# Designing a minibinder against an archaeal MoaD family protein

The target is a MoaD family protein from Archaea.

Target sequence: MTSIVFRTFGNISAITKQNQMSMEFEGCTAEDFLNKLIEEFGEDMKKILFPGGSLSDLIFILINGRNIEGLEGLETKIKDGDTVSVLPMTAGG

Starting binder sequence: SKKTLSFELAPDLSAKFIYEDGIITFLLLDENGNVRSELKVPKDDPDGLEKLYNAVKEFFKRNAEEYGDDAKEFIMIILNLYPTFLRMISQ

A model of the two together, with the target as the first chain:
């Protein structure tokens, strides 16, 4: 059981109805956390995070201010007390 | 030619990177789309990240009562997305 602070932005905040919340989840990776988000918030969250079955390129994930793409991606380990931010983006052009 | 990346940091604060004709423009916008802060740097400026950091740090310093401790995270988000945007516009 990993305990974290979840920070939300944009249309993710519309689903959670708050911009920050405490969460607990089984496992220790960013992927385990995202699976917990789908379990907790359902299909609307899944469509935002995994619209084609893999993590959207327009979803930005920080753990304690560090982008997981600069770490181990979805395999990045999350520890108790971490802050995890999930931010949706819009690209143009 | 033109590329953009937009994201909402708070209900009253959005950010936007724009690339056009060799110039990156970074904007902080209010809820109505009015510009609260603007920085322009050449795409190839070796000091672009430092200039971005200084600009956003000054914005959040001047607006510290509005954003409080959230400012640190907003700065980190913006700084992490600058290299992402650089990769996007290089494709």
């Amino acid at each position: 059981m990993t305990s974290i602070v979840f920070r939300t932005f944009g249309n993710i905040s519309a689903i959670t109805k708050q911009n920050q919340m405490s969460m607990e989840f089984e496992g220790c990776t960013a992927e385990d956390f995202l699976n917990k988000l789908i379990e907790e918030f359902g299909e609307d969250m899944k469509k935002i995070l995994f619209p084609g079955g893999s993590l959207s390129d327009l979803i930005f994930i920080l753990i304690n201010g560090r982008n997981i793409e600069g770490l181990e991606g979805l395999e990045t380990k999350i520890k108790d007390g971490d802050t995890v931010s999930v931010l949706p983006m819009t690209a143009g052009g | 030619s033109k590329k953009t990346l937009s994201f909402e940091l708070a209900p009253d604060l959005s950010a936007k990177f724009i690339y056009e004709d060799g110039i990156i423009t970074f904007l902080l916008l209010d809820e109505n789309g009015n510009v609260r802060s603007e920085l322009k740097v050449p795409k190839d400026d070796p000091d672009g990240l430092e200039k971005l950091y200084n600009a956003v740090k000054e914005f959040f310093k001047r607006n510290a009562e509005e954003y409080g401790d959230d400012a640190k995270e907003f700065i980190m988000i913006i700084l992490n997305l600058y290299p992402t945007f650089l990769r996007m516009i290089s494709q």

All structures and binding effects here are model predictions, and experiments might show something different.

## Round 1

In terms of binding the target, p.Phe74Leu + p.Ile77Phe + p.Asn80Asp presumably makes the binder far inferior to the starting design, which serves as the reference. All three positions lie on the binder's second helix. In the reference, Phe74 rests on target Phe9, Ile77 nestles among target Phe9, Phe60, Leu62 and Leu87, and Asn80 touches target Phe60 and Leu62 while hydrogen bonding to the Gly65 backbone. The variant has no reliable placement on the target. Reshaping hydrophobic contacts while adding a charge beside them may be too disruptive, though no single substitution can be blamed.

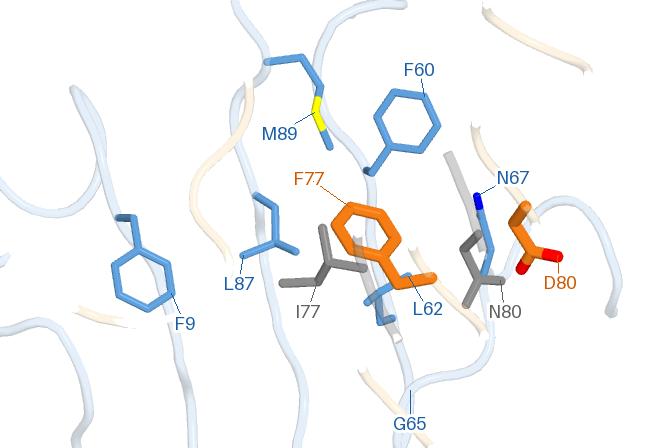
Binder p.Ile77Phe and p.Asn80Asp near target Phe9, Phe60, Leu62 and Gly65, with old side chains in gray, new ones in orange and target residues in blue. Dashes in these pictures mark polar contacts in a single prediction; the text goes by what most predictions agree on, which may be fewer bonds.

## Round 2

The predicted binding verdict on p.Leu9Ile is a large worsening. Leu9, on the binder's first strand, only grazes target Phe9 and Leu87, and isoleucine keeps just the light touch on Phe9. So small a contact change does not explain the result. Branching closer to the backbone might disturb the binder's own packing.

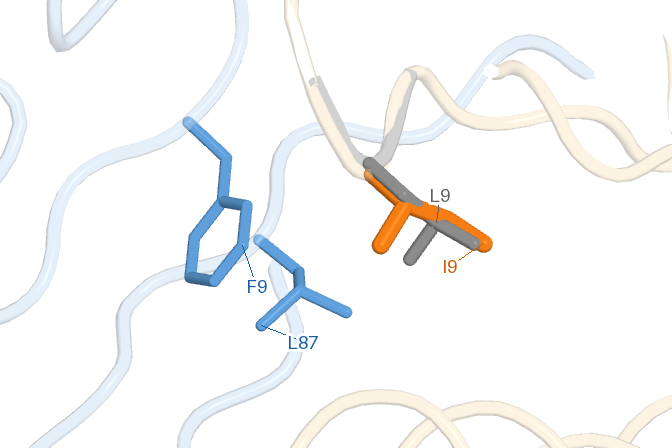
Binder p.Leu9Ile beside target Phe9 and Leu87.

## Round 3

The substitution p.Phe7Tyr is predicted to weaken binding greatly. Phe7, also on the binder's first strand, lies against target Leu87 and Met89, whereas the tyrosine variant finds no dependable binding position. The only addition is a hydroxyl group, which suggests that this hydrophobic site has little room for it or cannot repay the cost of taking it out of water.

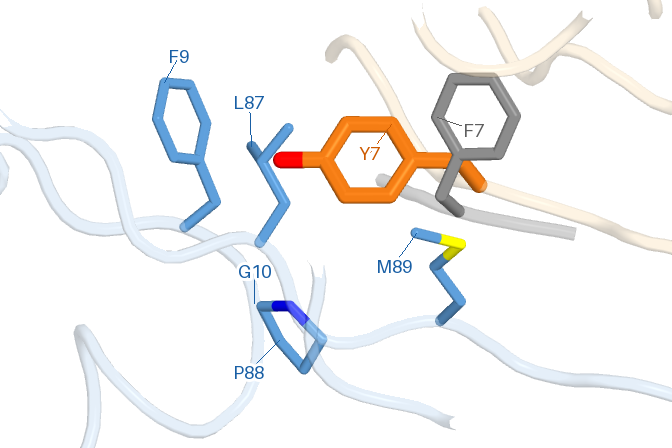
Binder p.Phe7Tyr with target Leu87, Pro88 and Met89.

## Round 4

Under p.Phe74Gln, modelled binding to the target is worse. The binder's Phe74 ring packs against target Phe9, but glutamine makes no lasting contact with the target. A flexible, polar amide is probably a poor replacement for a broad nonpolar face that covers another aromatic ring.

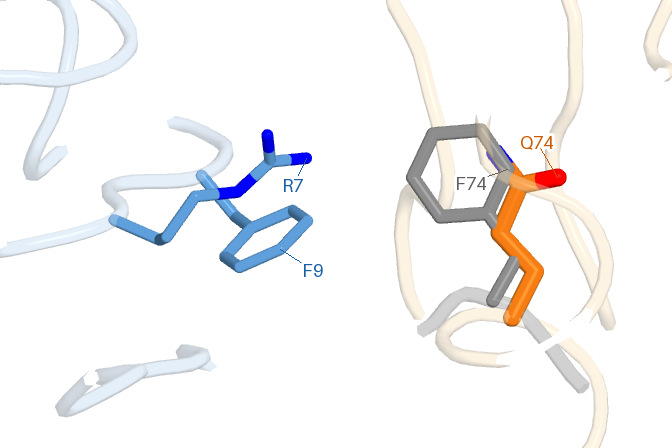
Binder p.Phe74Gln near target Arg7 and Phe9.

## Round 5

When it comes to p.Leu81Glu, predicted binding gets much worse. Leu81, on the binder's second helix, sits against target Phe60 and Met89, and with glutamate there the complex has no trustworthy arrangement. Neither target side chain can balance a negative charge, so burying a carboxylate between them is likely to be costly.

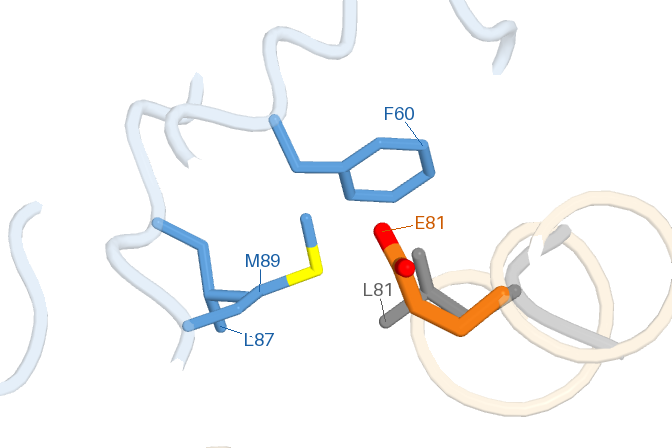
Binder p.Leu81Glu, overlaid on the reference complex, with target Phe60, Leu87 and Met89.

## Round 6

In simulations of the complex, the p.Ile77Phe variant is predicted to bind less favorably than the reference. This isolates one substitution from round 1. Like isoleucine, the new ring on the binder touches target Phe9, Leu62 and Leu87, but it gives up Phe60 and reaches Ser85 instead. Both residues are hydrophobic, so shape is the likely issue: compact isoleucine seems to fit this part of the target's sheet better than a large, flat ring.

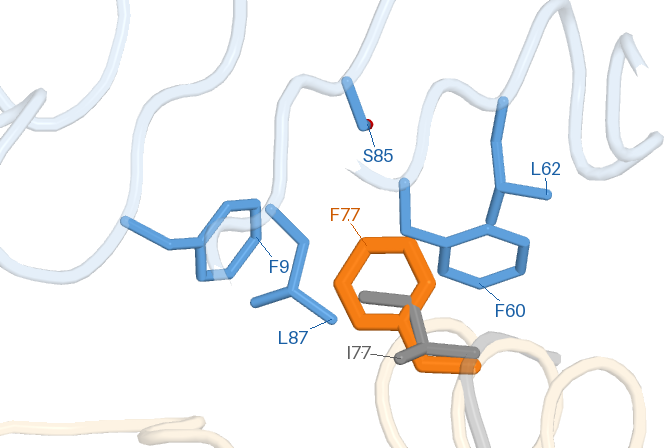
Binder p.Ile77Phe among target Phe9, Phe60, Leu62, Ser85 and Leu87.

## Round 7

For binding the target, p.Arg62Lys presumably leaves the binder on par with the reference. Position 62 is on the binder's first helix, and neither residue holds a steady contact with the target. Exchanging one positive side chain for another away from the interface would be expected to matter little.

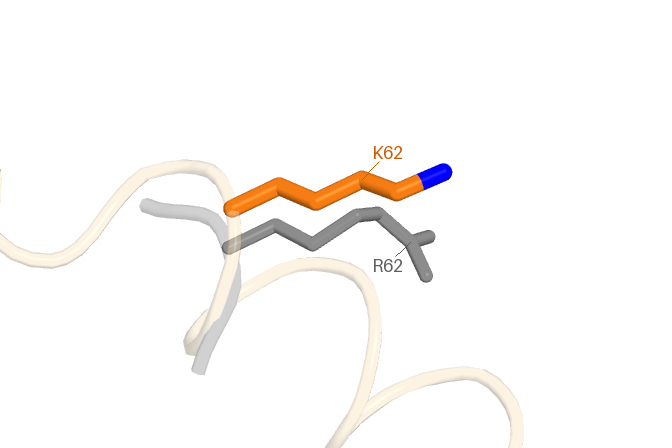
Binder p.Arg62Lys, with no target residue close enough to be drawn.

## Round 8

The computed binding verdict on p.Asp70Thr is roughly steady. Asp70, on the binder's second helix, forms a salt bridge with target Arg7, and threonine replaces it with no persistent contact. The bridge appears dispensable, perhaps because binder Glu73 also pairs with Arg7, or because water competes well for exposed charges. The reference keeps Asp70.

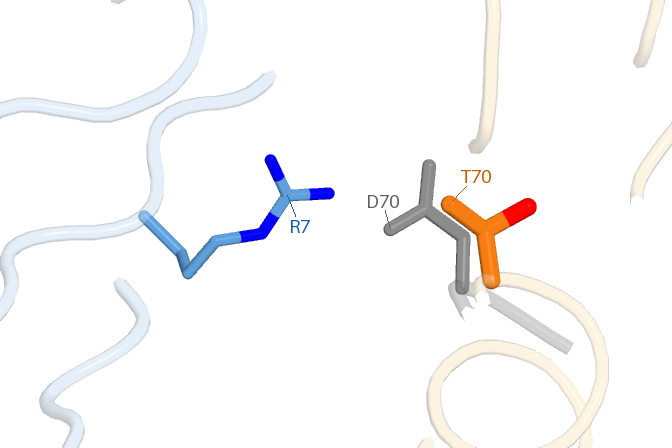
Binder p.Asp70Thr next to target Arg7.

## Round 9

Together, p.Leu5Lys + p.Ser6Tyr + p.Arg87Leu are predicted to weaken binding sharply. In the reference, binder Leu5 packs against target Met89 and Ala91, Ser6 pairs backbone to backbone with target Thr90, and binder Arg87 forms a salt bridge with target Glu69. The variant cannot be placed with confidence. It puts a charge at a hydrophobic contact, adds bulk to the pairing strand and removes an ion pair, and any of these could contribute.

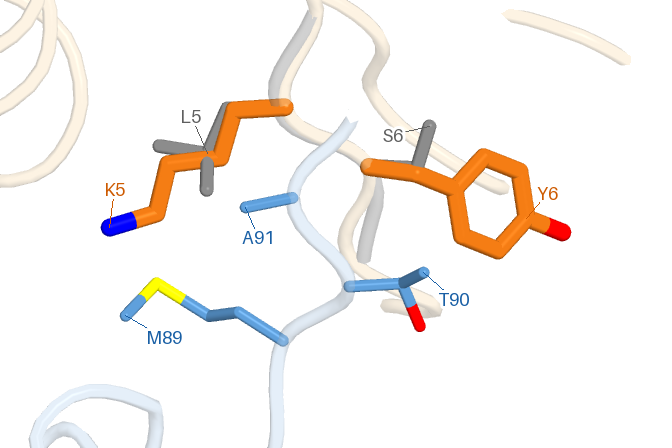
Binder p.Leu5Lys and p.Ser6Tyr, overlaid on the reference complex, with target Met89, Thr90 and Ala91.

## Round 10

With p.Phe7Tyr + p.Leu9Val + p.Arg87Lys, modelled binding is far worse, and no convincing complex emerges. Binder Lys87 could in principle keep arginine's pairing with target Glu69, while Val9 shortens a side chain that only brushes the target. Tyr7 again brings a hydroxyl to the site on target Leu87 and Met89. Given round 3, that alone could account for the loss, so little can be said about the other two.

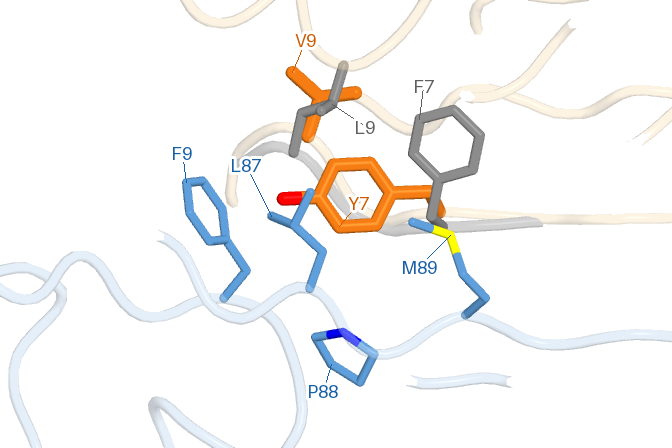
Binder p.Phe7Tyr and p.Leu9Val near target Phe9, Leu87, Pro88 and Met89.

## Round 11

As for p.Ser6Pro + p.Leu9Ser + p.Phe74Ser, predicted binding gets much worse. The binder shifts on the target. Its Pro6 still bonds through the backbone to target Thr90 and now touches Gly93, but binder Thr4 loses its hydrogen bonds to target Gly92, and Lys3 leaves Gly93. Binder Ser9 barely reaches target Phe9, Ser74 touches that ring and hydrogen bonds to target Arg7, and Ile78 meets target Leu87.

These new contacts apparently do not compensate. Proline may distort the strand, and both serines remove hydrophobic bulk, but their effects cannot be separated.

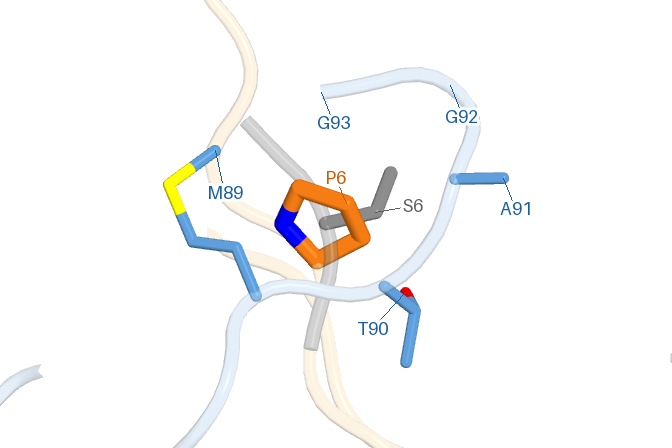
Binder p.Ser6Pro alongside target Met89 through Gly93.

## Round 12

In simulations, the p.Phe7Tyr + p.Glu8Gln + p.Leu81Arg variant is computed to bind far less favorably than the reference, and its position on the target is uncertain. Binder Glu8 only skims target Phe9, Gly10 and Leu87, but Phe7 and Leu81 both pack on target Met89 and its hydrophobic neighbors. Tyrosine is already unfavorable alone, and arginine probably adds a buried charge, as glutamate may in round 5. Any effect of Gln8 is hidden.

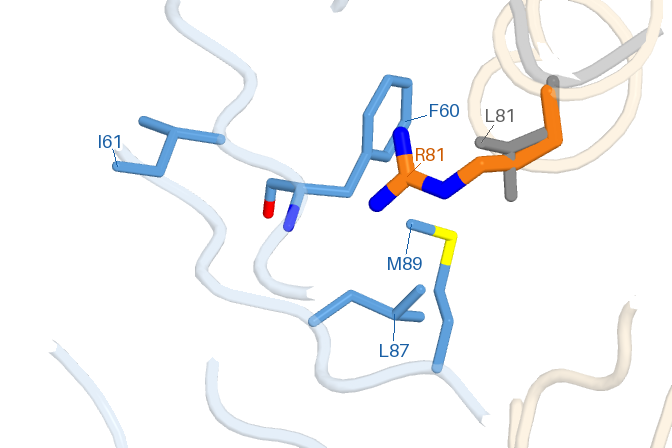
Binder p.Leu81Arg, overlaid on the reference complex, with target Phe60, Ile61, Leu87 and Met89.

## Round 13

In terms of binding the target, p.Glu8Gln + p.Asn80Gln + p.Leu81Ile presumably makes the binder superior to the reference. Binder Gln8 keeps the same faint contacts as glutamate, without the charge, and Ile81 preserves the packing on target Phe60 and Met89. Binder Gln80 gives up asparagine's packing on target Phe60 and Leu62, but hydrogen bonds to the backbone of target Asn67 as well as Gly65.

Glutamine's extra reach may suit that loop, although none of the three substitutions is tested alone. All three are carried forward in the new reference.

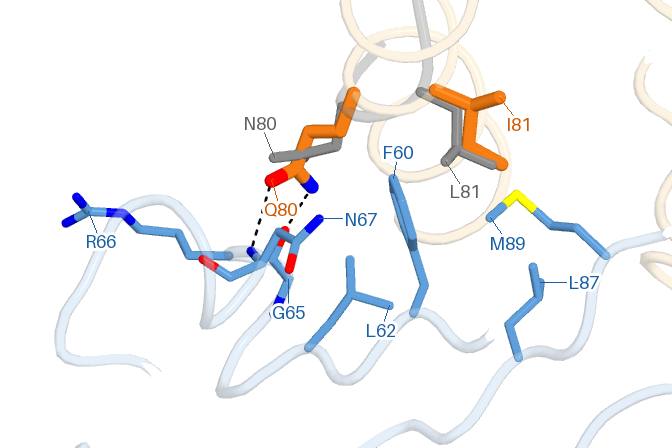
Binder p.Asn80Gln and p.Leu81Ile with target Phe60, Leu62, Gly65, Asn67 and Met89.

## Round 14

The predicted binding verdict on p.Met76Asn is an improvement. Met76, on the binder's second helix, merely rests against target Gly65, whereas asparagine hydrogen bonds to its backbone. Glycine has no side chain to pack against and leaves its backbone accessible, which plausibly favors a short polar partner.

Nearby contacts adjust. Binder Gln80 now packs on target Phe60, Ile77 lets go of target Leu62, and Glu73 loses its hydrogen bond to target Ser85 and its packing on Arg7, while keeping the salt bridge. This variant becomes the reference.

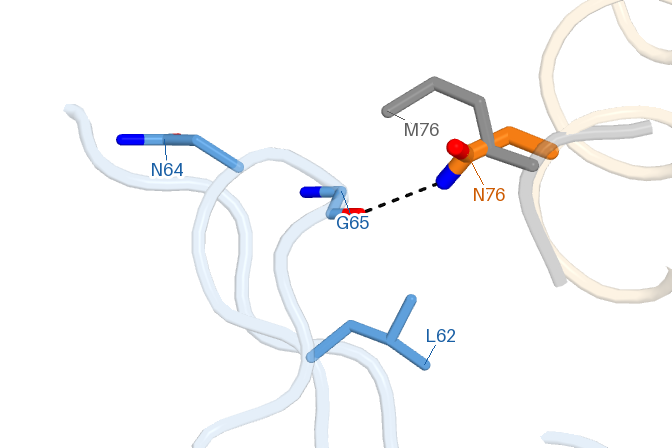
Binder p.Met76Asn near target Leu62, Asn64 and Gly65.

## Round 15

The combination p.Phe7Met + p.Asp70Ser + p.Arg87Gln is computed to weaken binding greatly. Binder Met7 retains target Leu87 and Met89 and also reaches Phe60, but Ser70 and Gln87 drop the salt bridges to target Arg7 and Glu69. Binder Gln8 moves from target Gly10 to Phe9, Pro11 also meets Phe9, and Glu73 touches target Gly65. Meanwhile, binder Asn76 loses its bond to Gly65 and Ile77 leaves Phe9.

Since round 8 tolerates losing Asp70, the changes at positions 7 and 87 are likelier causes, though the effects may be cumulative.

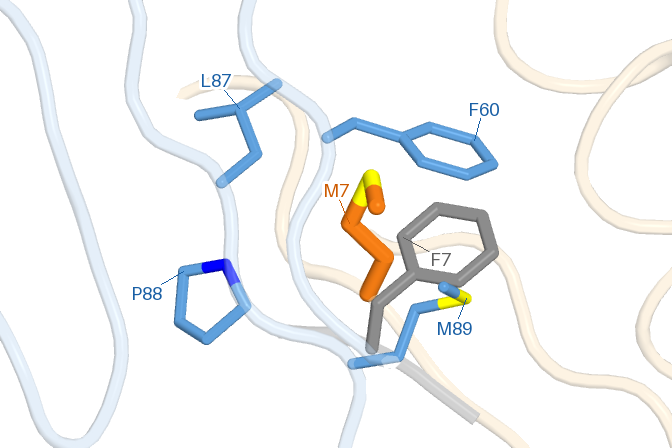
Binder p.Phe7Met with target Phe60, Leu87, Pro88 and Met89.

## Round 16

Under p.Thr84Arg, predicted binding is essentially unaffected. Thr84, on the binder's second helix, lies just within reach of target Phe60, Asn67 and Glu69. The longer arginine hydrogen bonds to the backbone of target Asp57, and binder Glu73 regains its bond to target Ser85. Fixing a flexible side chain at the edge of the interface may cost about as much as these bonds return. The reference keeps Thr84.

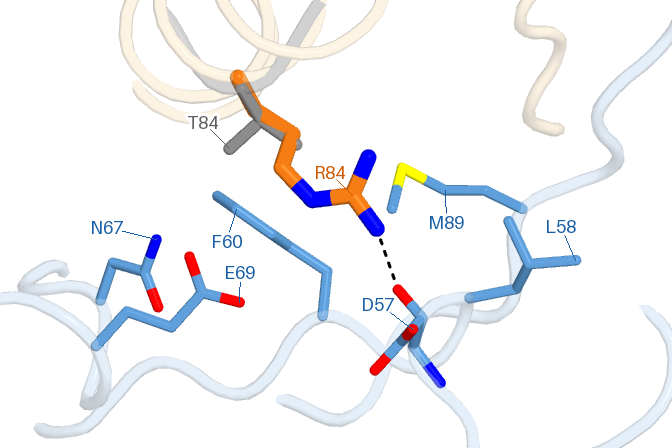
Binder p.Thr84Arg near target Asp57, Phe60, Asn67 and Glu69.

## Round 17

When it comes to p.Leu5Ile + p.Ile77Trp + p.Gln80Tyr, modelled binding gets far worse, with no credible docked arrangement. In the reference, binder Leu5 covers target Met89 and Ala91, Ile77 packs on target Phe9 and Leu87, and Gln80 bonds to the target's Gly65 and Asn67 backbone. Tryptophan exaggerates the bulk that seems unwelcome in round 6, and tyrosine is unlikely to reproduce the amide's bonds. Crowding is plausible, but the individual contributions are unknown.

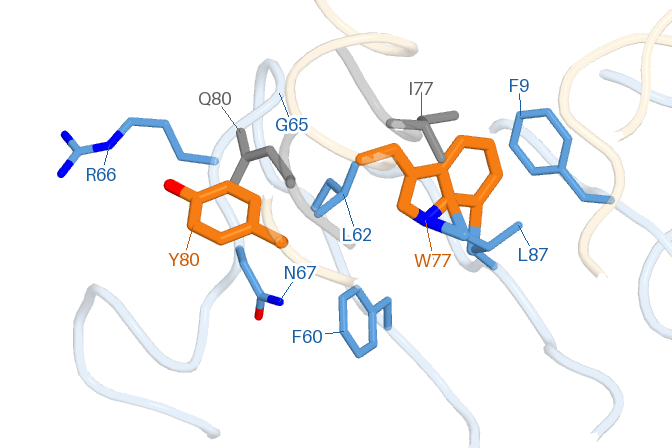
Binder p.Ile77Trp and p.Gln80Tyr with target Phe9, Phe60, Leu62, Gly65, Asn67 and Leu87.

## Round 18

In simulations of the complex, the p.Ile81Phe variant is predicted to bind much less favorably than the reference. The ring keeps isoleucine's contacts with target Phe60 and Met89 and adds Leu87. Binder Thr84 replaces Gln80 against target Phe60, and binder Lys3 touches target Gly93. The contacts alone do not explain so large a loss. Since leucine and isoleucine both fit here, the ring may simply be too bulky for comfortable packing.

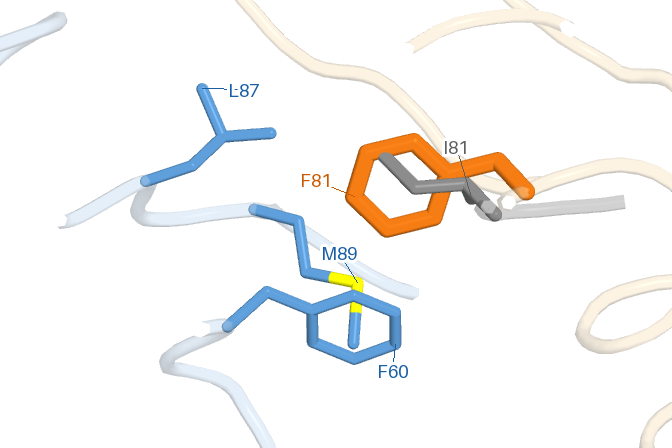
Binder p.Ile81Phe against target Phe60, Leu87 and Met89.

## Round 19

For binding the target, p.Phe7Tyr presumably makes the binder far inferior to the reference. Unlike in round 3, the variant has a defined position, with binder Tyr7 on target Leu87, Pro88 and Met89. Binder Thr84 gains contact with target Phe60, but Gln8 leaves target Gly10, Ile77 leaves target Phe9, and Asp70 loses its bridge to target Arg7. Accommodating the hydroxyl seems to unsettle both strand and helix, so the reference keeps Phe7.

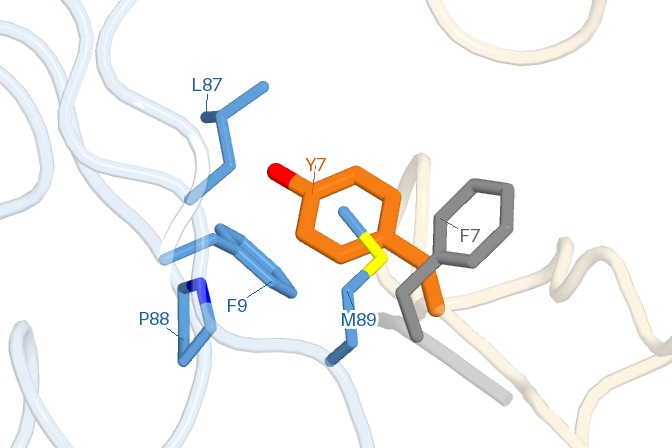
Binder p.Phe7Tyr with target Phe9, Leu87, Pro88 and Met89.

## What this target wants from a binder

The best design overall comes from round 14 and carries p.Glu8Gln + p.Met76Asn + p.Asn80Gln + p.Leu81Ile. It is predicted to bind far better than the starting design, with a confidently modelled interface.

Final binder sequence: SKKTLSFQLAPDLSAKFIYEDGIITFLLLDENGNVRSELKVPKDDPDGLEKLYNAVKEFFKRNAEEYGDDAKEFINIILQIYPTFLRMISQ

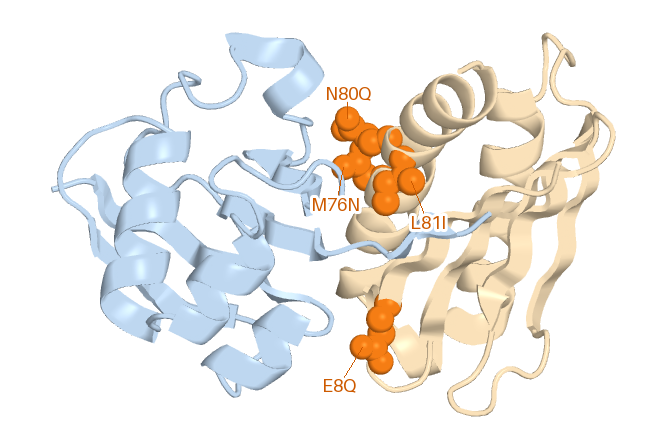
The final complex, with the target in pale blue, the binder in pale orange and side chains that differ from the start as orange spheres.

The predictions favor a binder that lays a strand along the target's C-terminal end and a helix across its sheet. On the strand, binder Thr4 and Ser6 pair with the backbone of target Gly92 and Thr90, while Leu5 and Phe7 cover target Leu87, Met89 and Ala91. On the helix, the favored residues are an aromatic Phe74 against target Phe9, and medium-sized aliphatic side chains at 77 and 81 against target Phe9, Phe60, Leu87 and Met89.

Beside this hydrophobic center, the predictions favor neutral amides that bond to the backbone of the target's Gly65 to Asn67 loop. The evidence is direct for binder Asn76, while Gln80 shares its gain with Gln8 and Ile81. Binder Asp70 and Glu73 pair with target Arg7, and binder Arg87 with target Glu69, although Asp70 appears replaceable and the other two are not tested alone.

The predictions argue against a hydroxyl on the ring at binder position 7, a polar residue at 74, a charge at 81, and large rings at 77 or 81. They also favor leaving binder Leu9 in place, even though it hardly reaches the target.